# A nanobody on the acidic helices of a Blautia protein

The surface this nanobody covers on the DUF3848 domain-containing protein from Blautia consists of helices and their adjoining loops. It is rich in glutamate, with leucines, aromatic rings and exposed backbone lying among the charges.

Target sequence: MGVKQDYLMRMINDIVRGLALVLTGKKEVRYELPQEQERTEEENLYARILEMADRGEINEAENILLGDFPENTPDYGIMVADFYQHLDEFDDDFLEEHDYSREEILEGLESLAEEYGLTES

Starting nanobody: QVQLVESGGGVVQPGRSLRLSCAASGFTFSSGFMGWYRQAPGKQRELVASIYLLSGKANYADSVKGRFTISRDNSKNTMYLQMNSLKPEDTAVYYCAKRSLDPFGGRAYYWGQGTQVTVSS

Predicted structure:
Amino acid sequence: MGVKQDYLMRMINDIVRGLALVLTGKKEVRYELPQEQERTEEENLYARILEMADRGEINEAENILLGDFPENTPDYGIMVADFYQHLDEFDDDFLEEHDYSREEILEGLESLAEEYGLTES
Amino acid sequence: QVQLVESGGGVVQPGRSLRLSCAASGFTFSSGFMGWYRQAPGKQRELVASIYLLSGKANYADSVKGRFTISRDNSKNTMYLQMNSLKPEDTAVYYCAKRSLDPFGGRAYYWGQGTQVTVSS
């Protein structure tokens, strides 16, 4: 792992910790999907988005979550933070193979943090 | 207050081009997530293209990839959609939108009034 990738991973972790405090008041921010039969329609869509990313349809999954997700979804900010943490678990080769990058994970998290007033400088 | 005003729509023949503009005010036009959406008669509104204002990273719906280009000029508080090789199926009202996240995780958009694009012989 190169020096640039170590730097990106640290920045991602720092932003996630800041988001966790703002969104949940805790040190962790993850969205736990209920058992399939207990899910809302929004949660079923989120599960499909995660499955798309796992298949390598990362940009498509991101586009649905950010641009086509139902309005007024409860805990949407937590879902977005969870999504980027899910993407951060992929290695660099998988991301690059599917026209994505760890820099884009950072950009997504920075955009989210900015909307909550956490980062700008 | 956030205001978004679209312009540049019109009636054109298939294969021609149009450039849409979205003039924005009421927020910092250097960061955030914005997009172009369209709604054809009798259909649901769909995301056409999106952009992170800071990085300029863009995503596109499959139906417009290679034909449409989203861009922005932060110094003019304006986002653009260059639409090339227009087809009759591109006929719709086009809206620009700015994503908004509330602290309770709800997702909302600020919408412009829309601009009509009609592609017909």
């Amino acid at each position: 792992m190169g020096v640039k990738q170590d730097y990106l991973m640290r920045m991602i972790n720092d932003i996630v910790r800041g988001l966790a405090l703002v969104l949940t008041g805790k040190k962790e921010v993850r969205y736990e999907l209920p058992q399939e039969q207990e899910r809302t329609e929004e949660e079923n869509l989120y599960a499909r988005i995660l499955e798309m990313a796992d298949r390598g349809e990362i940009n498509e999954a991101e586009n649905i979550l950010l641009g086509d997700f139902p309005e007024n979804t409860p805990d949407y900010g937590i879902m977005v933070a969870d999504f980027y943490q899910h993407l951060d678990e992929f290695d660099d080769d998988f991301l690059e193979e599917h026209d994505y990058s760890r820099e884009e994970i950072l950009e997504g998290l920075e955009s989210l943090a900015e909307e909550y007033g956490l980062t700008e400088s | 207050q956030v205001q978004l005003v679209e312009s540049g729509g019109g009636v054109v023949q298939p294969g021609r081009s149009l450039r849409l503009s979205c003039a924005a005010s009421g927020f910092t036009f250097s960061s955030g997530f914005m997009g172009w959406y369209r709604q054809a008669p009798g259909k649901q509104r769909e995301l056409v293209a999106s952009i992170y204002l800071l990085s300029g990273k863009a995503n596109y719906a499959d139906s417009v990839k290679g034909r449409f280009t989203i861009s922005r000029d932060n110094s003019k508080n304006t986002m653009y959609l260059q639409m090339n090789s227009l087809k009759p199926e591109d006929t719709a009202v086009y809206y620009c939108a700015k994503r908004s996240l509330d602290p309770f995780g709800g997702r909302a958009y600020y919408w412009g009034q829309g601009t009509q694009v009609t592609v017909s012989s």

The structures and binding outcomes described here all come from computation, not from experiment. Residues are numbered sequentially along each chain rather than by an antibody scheme.

At the start, the binder's CDR1 touches target L66 and E114, and CDR2 meets the helices bearing target E62 and E107. CDR3 reaches from target E115 to the loop around F69, while framework residues Y37 and L47 cover target G67. Each design is made from the reference, the best sequence so far, and compared with it.

## CDR2 and neighbouring CDR1

The first design, Y52N/S55G, is predicted to bind about as well as the start, which remains the reference. Binder Y52 hydrogen-bonds to target Y84 and rests against S111, whereas the shorter N52 hydrogen-bonds to S111. G55 gives up the serine's hydrogen bond to target E107, and binder L101 loses a backbone bond to target E115. New packing by binder S31 and L54 may offset these losses.

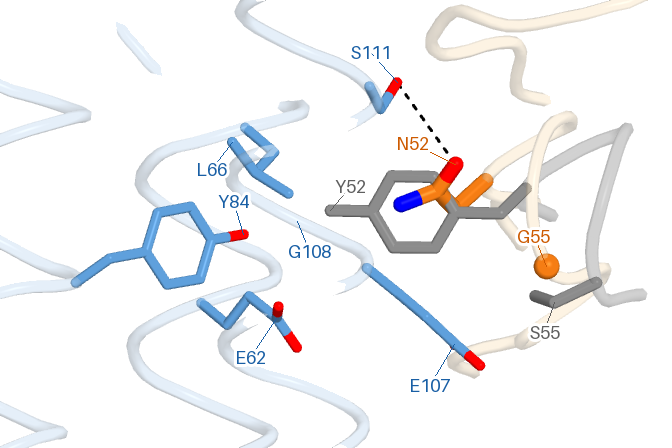
Y52N/S55G near target Y84, E107 and S111, with old side chains in gray, new ones in orange and target residues in blue. These views use one predicted model apiece and draw its polar contacts as dashes; the text goes by what most predictions agree on, which may be fewer bonds.

K57Y is expected to hurt binding. The CDR2 lysine forms salt bridges with target E62 and E104, which a neutral tyrosine cannot do. The variant has no reliable modelled placement, so lost charge pairing is only a likely explanation.

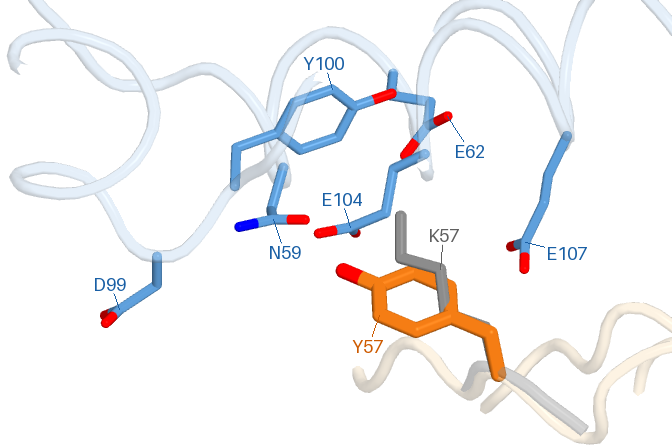
K57Y, overlaid on the reference pose, beside target N59, E62 and E104.

With Y52F, the nanobody is predicted to bind far better, and this design becomes the reference. Removing the hydroxyl sacrifices the hydrogen bond to target Y84, but the ring now nestles among target E62, L66, E107, G108 and S111. Binder L101 again loses its backbone bond to target E115. Broader packing seems to outweigh both bonds; even glutamates offer a ring some nonpolar surface along their stems.

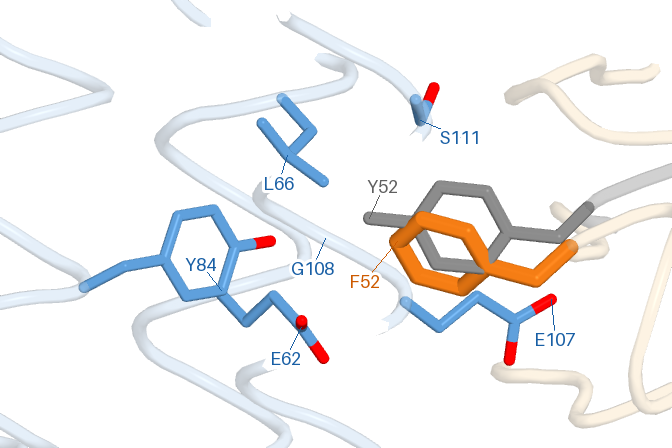
Y52F among target E62, L66, Y84, E107, G108 and S111.

F52V is predicted to bind much worse, and no dependable pose emerges. Valine is hydrophobic too, but it is probably too short to span target E62, L66 and E107 as the ring does.

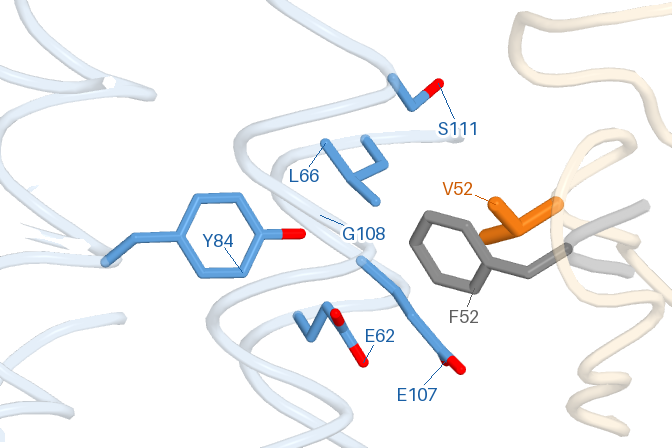
F52V with target E62, L66, E107 and S111 around it.

In CDR1, G32S is expected to hurt greatly. The glycine only grazes target S111 and E114, and the serine variant cannot be placed with confidence, so contacts explain little. The loop may need glycine's small size or unusual backbone angles.

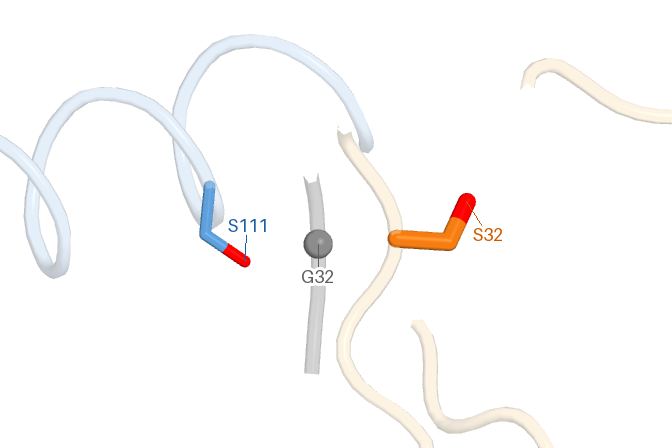
G32S, overlaid on the reference pose, next to target S111.

Back in CDR2, L54D is predicted to bind far worse. The leucine lies at the fringe of target E107 and E110. The variant's pose is uncertain, but an aspartate here would plausibly be repelled by both glutamates.

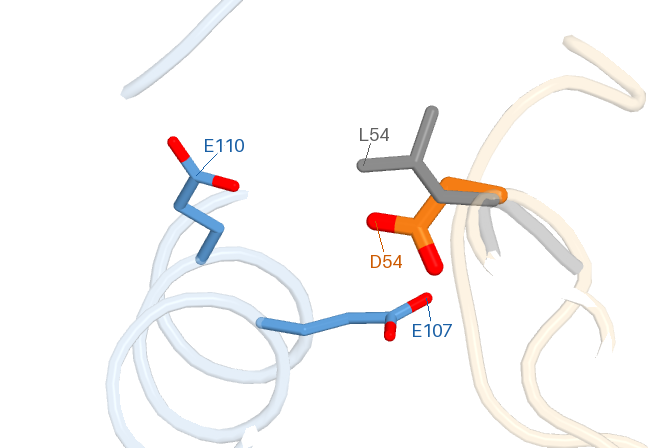
L54D, overlaid on the reference pose, near target E107 and E110.

## CDR3 and the edge of CDR2

L54K/R99L is expected to help, and both mutations are carried forward. K54 forms a salt bridge with target E110, lies against E107 and hydrogen-bonds to it through the binder backbone. In CDR3, R99's hydrogen bond to target S111 gives way to leucine packing against target L66, while binder F52 loses contact with target G108. A positive charge among acids and a leucine against a leucine both make chemical sense, but their contributions cannot be separated.

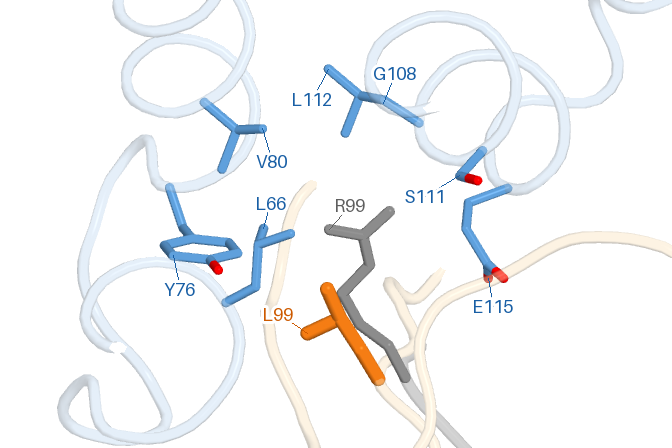
R99L amid target L66, Y76, S111, L112 and E115.

Y109Q is predicted to bind better and becomes the new reference. The tyrosine hydrogen-bonds to the backbone of target L66; the glutamine instead uses its own backbone to bond with target E71. Binder R107 takes over the bond to L66, and binder K57 loses one to the backbone of target D99. The benefit may come from how CDR3 settles more than from the glutamine side chain.

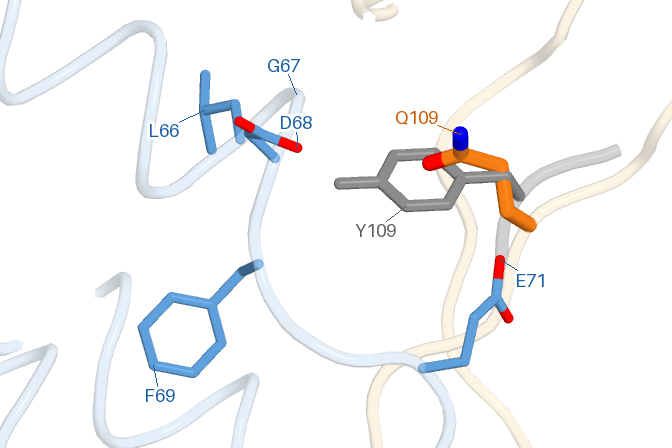
Y109Q beside target L66, G67, D68, F69 and E71.

Predicted binding is far worse for L53D/R107S, which has no trustworthy pose. Binder R107 ordinarily lies against target F69 and Y76 and hydrogen-bonds to the target backbone at L66, F69, N72 and T73. Serine lacks the reach for its side-chain contacts. Binder L53 only brushes target E107, but aspartate would bring like charges together, so either mutation could be responsible.

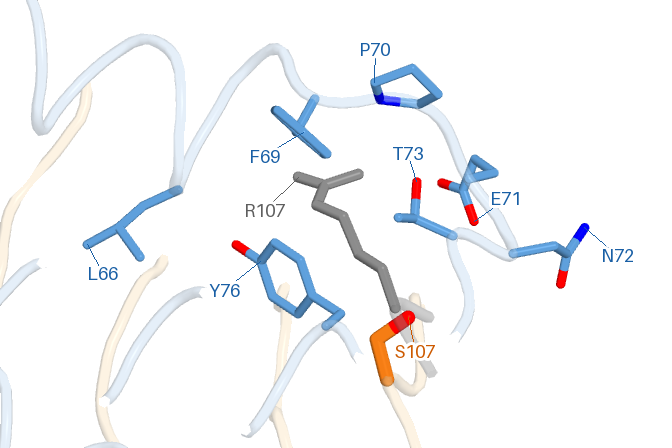
R107S, overlaid on the reference pose, with target L66, F69, N72, T73 and Y76.

G106L is expected to hurt severely. This CDR3 glycine skims the target from T73 to Y76, between two binder residues that pair with the target backbone. The variant finds no convincing placement, perhaps because a side chain crowds that close approach.

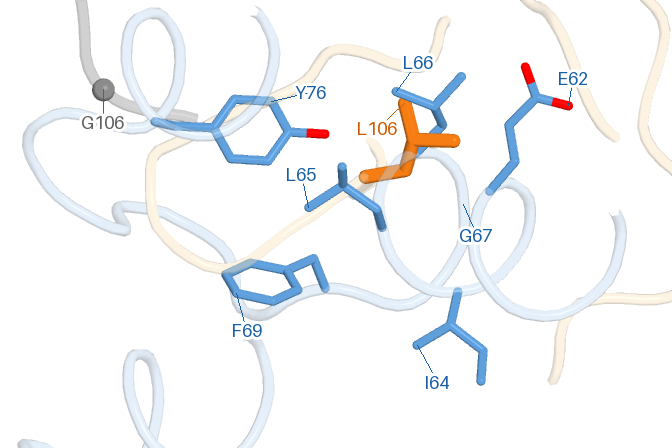
G106L, overlaid on the reference pose, near target L65, L66, F69 and Y76.

## Contacts across the three loops

The S31K/L101F design is predicted to bind much worse, and it adopts a different pose. In the reference, binder S31 hydrogen-bonds to target E114, and binder L101 fits among target Y76, E115 and Y116. Now K31 forms a salt bridge with target E62 and touches E107 and G108, while F101 sits against target L112 and E115, with a backbone bond to the latter. The new contacts apparently do not make up for the old arrangement, though neither mutation can be singled out.

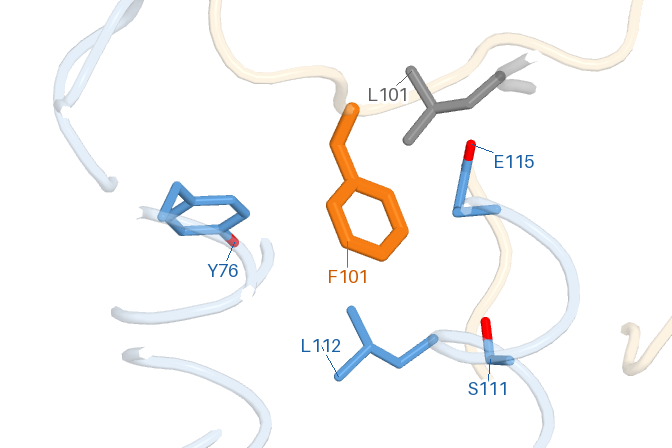
L101F with target Y76, S111, L112 and E115, the earlier binder overlaid on the new pose.

F33R/K54R is expected to hurt by a wide margin. Binder F33 covers target L66 and G67; arginine keeps the L66 contact and adds hydrogen bonds to target N63 and the L66 backbone, but leaves G67. Binder Y37 also stops packing against G67, and binder L99 against target Y76. R54 retains the lysine's bonds to target E107 and E110, so the visible losses lie away from that position.

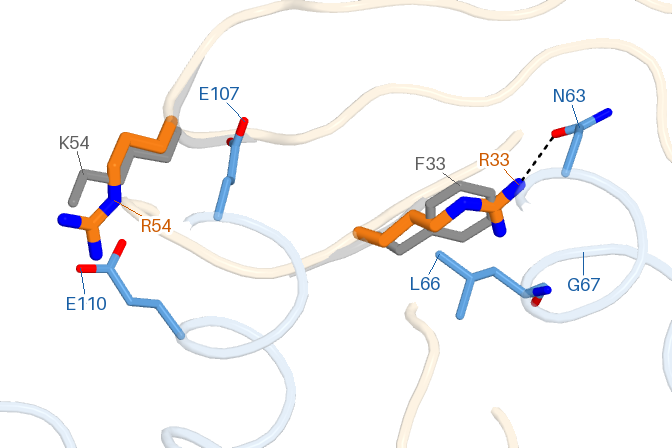
F33R/K54R alongside target N63, L66, G67, E107 and E110.

For F52R, the prediction is far worse binding. In place of a ring against target E62, L66 and E107, arginine makes salt bridges with E62 and E107 and a hydrogen bond to the target E104 backbone. The pose shifts, binder S55 loses its bonds to target E107, and binder F33 leaves target G67. Despite the surrounding acids, this site appears to prefer aromatic packing to charge pairing.

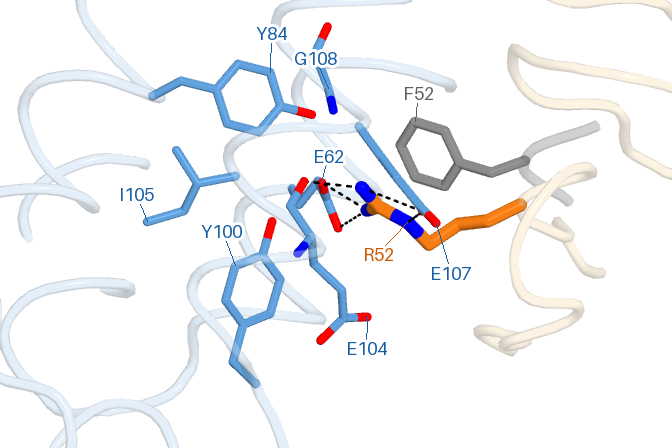
F52R among target E62, Y84, E104, E107 and G108.

L53Y/G105H is predicted to bind much worse. Tyrosine at binder position 53 stays as marginal to target E107 as leucine is. G105, however, pairs its backbone with those of target Y76 and G77, and histidine keeps no consistent contact. Binder K98 loses a salt bridge to target E115 and binder L99 leaves target L66, although binder K65 gains a bridge to target E60. Disturbance of CDR3 is the likelier cause, but G105H is not tested alone.

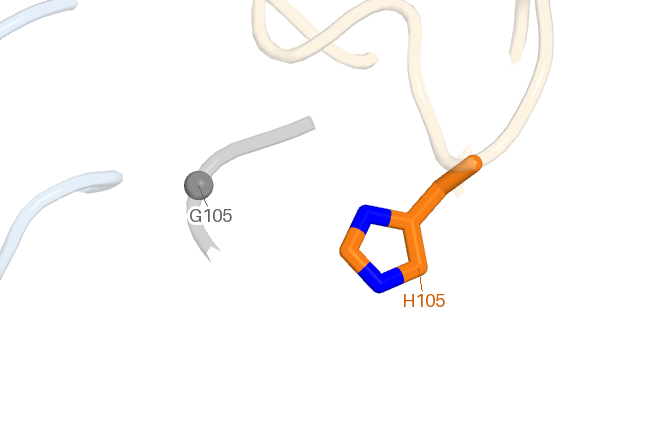
G105H, with the earlier binder overlaid on the new pose and no target residue near enough to draw.

F33R on its own is expected to hurt. As before, arginine bonds to target N63 and the L66 backbone, while packing is lost at target G67 and Y76, suggesting that these hydrogen bonds are a poor trade for the ring. The larger predicted penalty for F33R/K54R implies that K54R adds a cost in that pair, which its contacts do not explain.

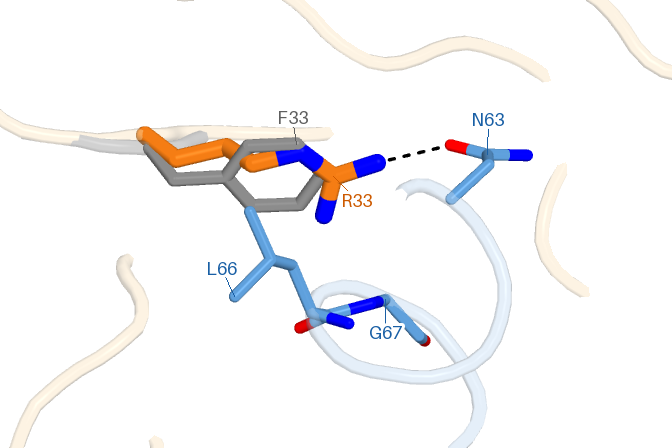
F33R facing target N63, L66 and G67.

## CDR3 beside target Y76

With G106Y, binding is predicted to be far worse. The glycine's light contact with target T73 through Y76 gives way to an uncertain pose. Leucine and tyrosine fare alike here, which suggests that the position has little room or depends on glycine's flexibility.

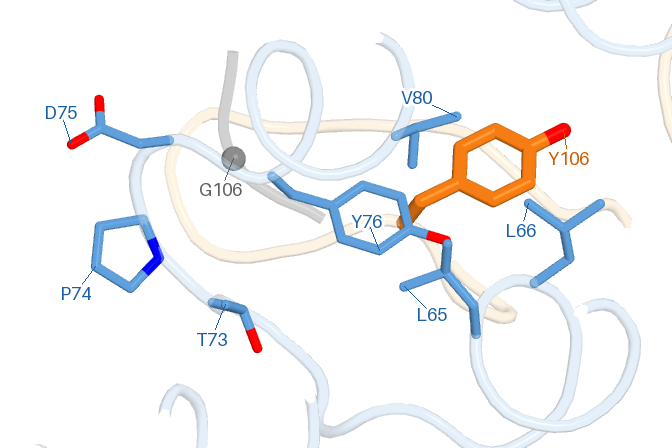
G106Y, overlaid on the reference pose, near target T73, P74, D75 and Y76.

L99I is expected to hurt binding. Leucine presses against target L66 and Y76, whereas isoleucine makes only glancing contact with them and with E115. Binder K57 regains its bond to the backbone of target D99, apparently without compensating. The isomers are similarly hydrophobic, so branching closer to the backbone probably spoils the fit.

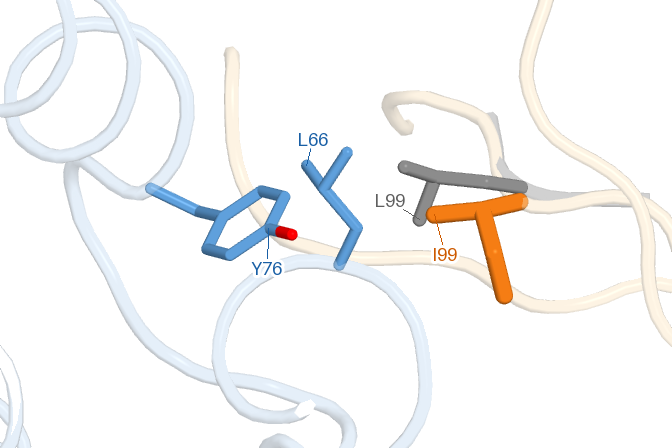
L99I beside target L66 and Y76.

## The interface as a whole

The best design in the series carries Y52F/L54K/R99L/Y109Q. It is predicted to bind far better than the start, and its interface is modelled with confidence.

Final nanobody: QVQLVESGGGVVQPGRSLRLSCAASGFTFSSGFMGWYRQAPGKQRELVASIFLKSGKANYADSVKGRFTISRDNSKNTMYLQMNSLKPEDTAVYYCAKLSLDPFGGRAQYWGQGTQVTVSS

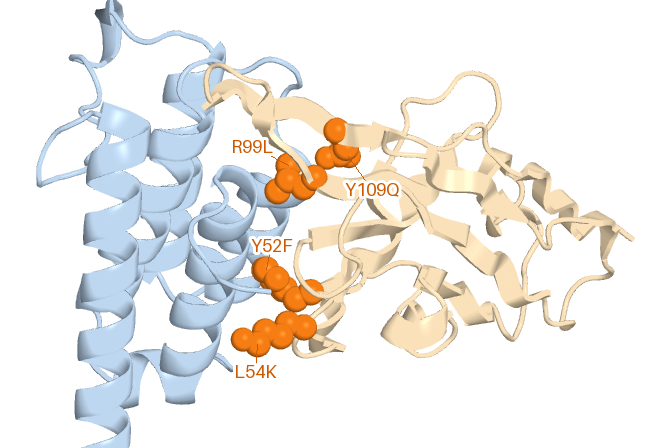
The final complex, with the target in pale blue, the binder in pale orange and the side chains that differ from the start as orange spheres.

The predictions favor a closely fitted hydrophobic centre: phenylalanines at binder positions 33 and 52 and leucine at 99, all meeting target L66. Binder L101 extends this patch over target Y76 and Y116, and framework Y37 and L47 cover target G67.

Around that centre, they favor lysines at binder positions 54 and 57 for target E110 and E104, although K54, like L99, enters only as part of a pair. Binder S31 and S55 supply hydrogen bonds to other glutamates. Along the target's loop, the preferred CDR3 keeps glycines at 105 and 106, arginine at 107 to engage exposed backbone, and glutamine at 109.

They argue against acidic residues facing target E107 and E110, and against adding side chains at binder G32, G106 and probably G105. They also disfavor valine at binder position 52, isoleucine at 99, and arginine in place of either central phenylalanine. On this acidic surface, positive charge is expected to help where it leaves the central packing intact.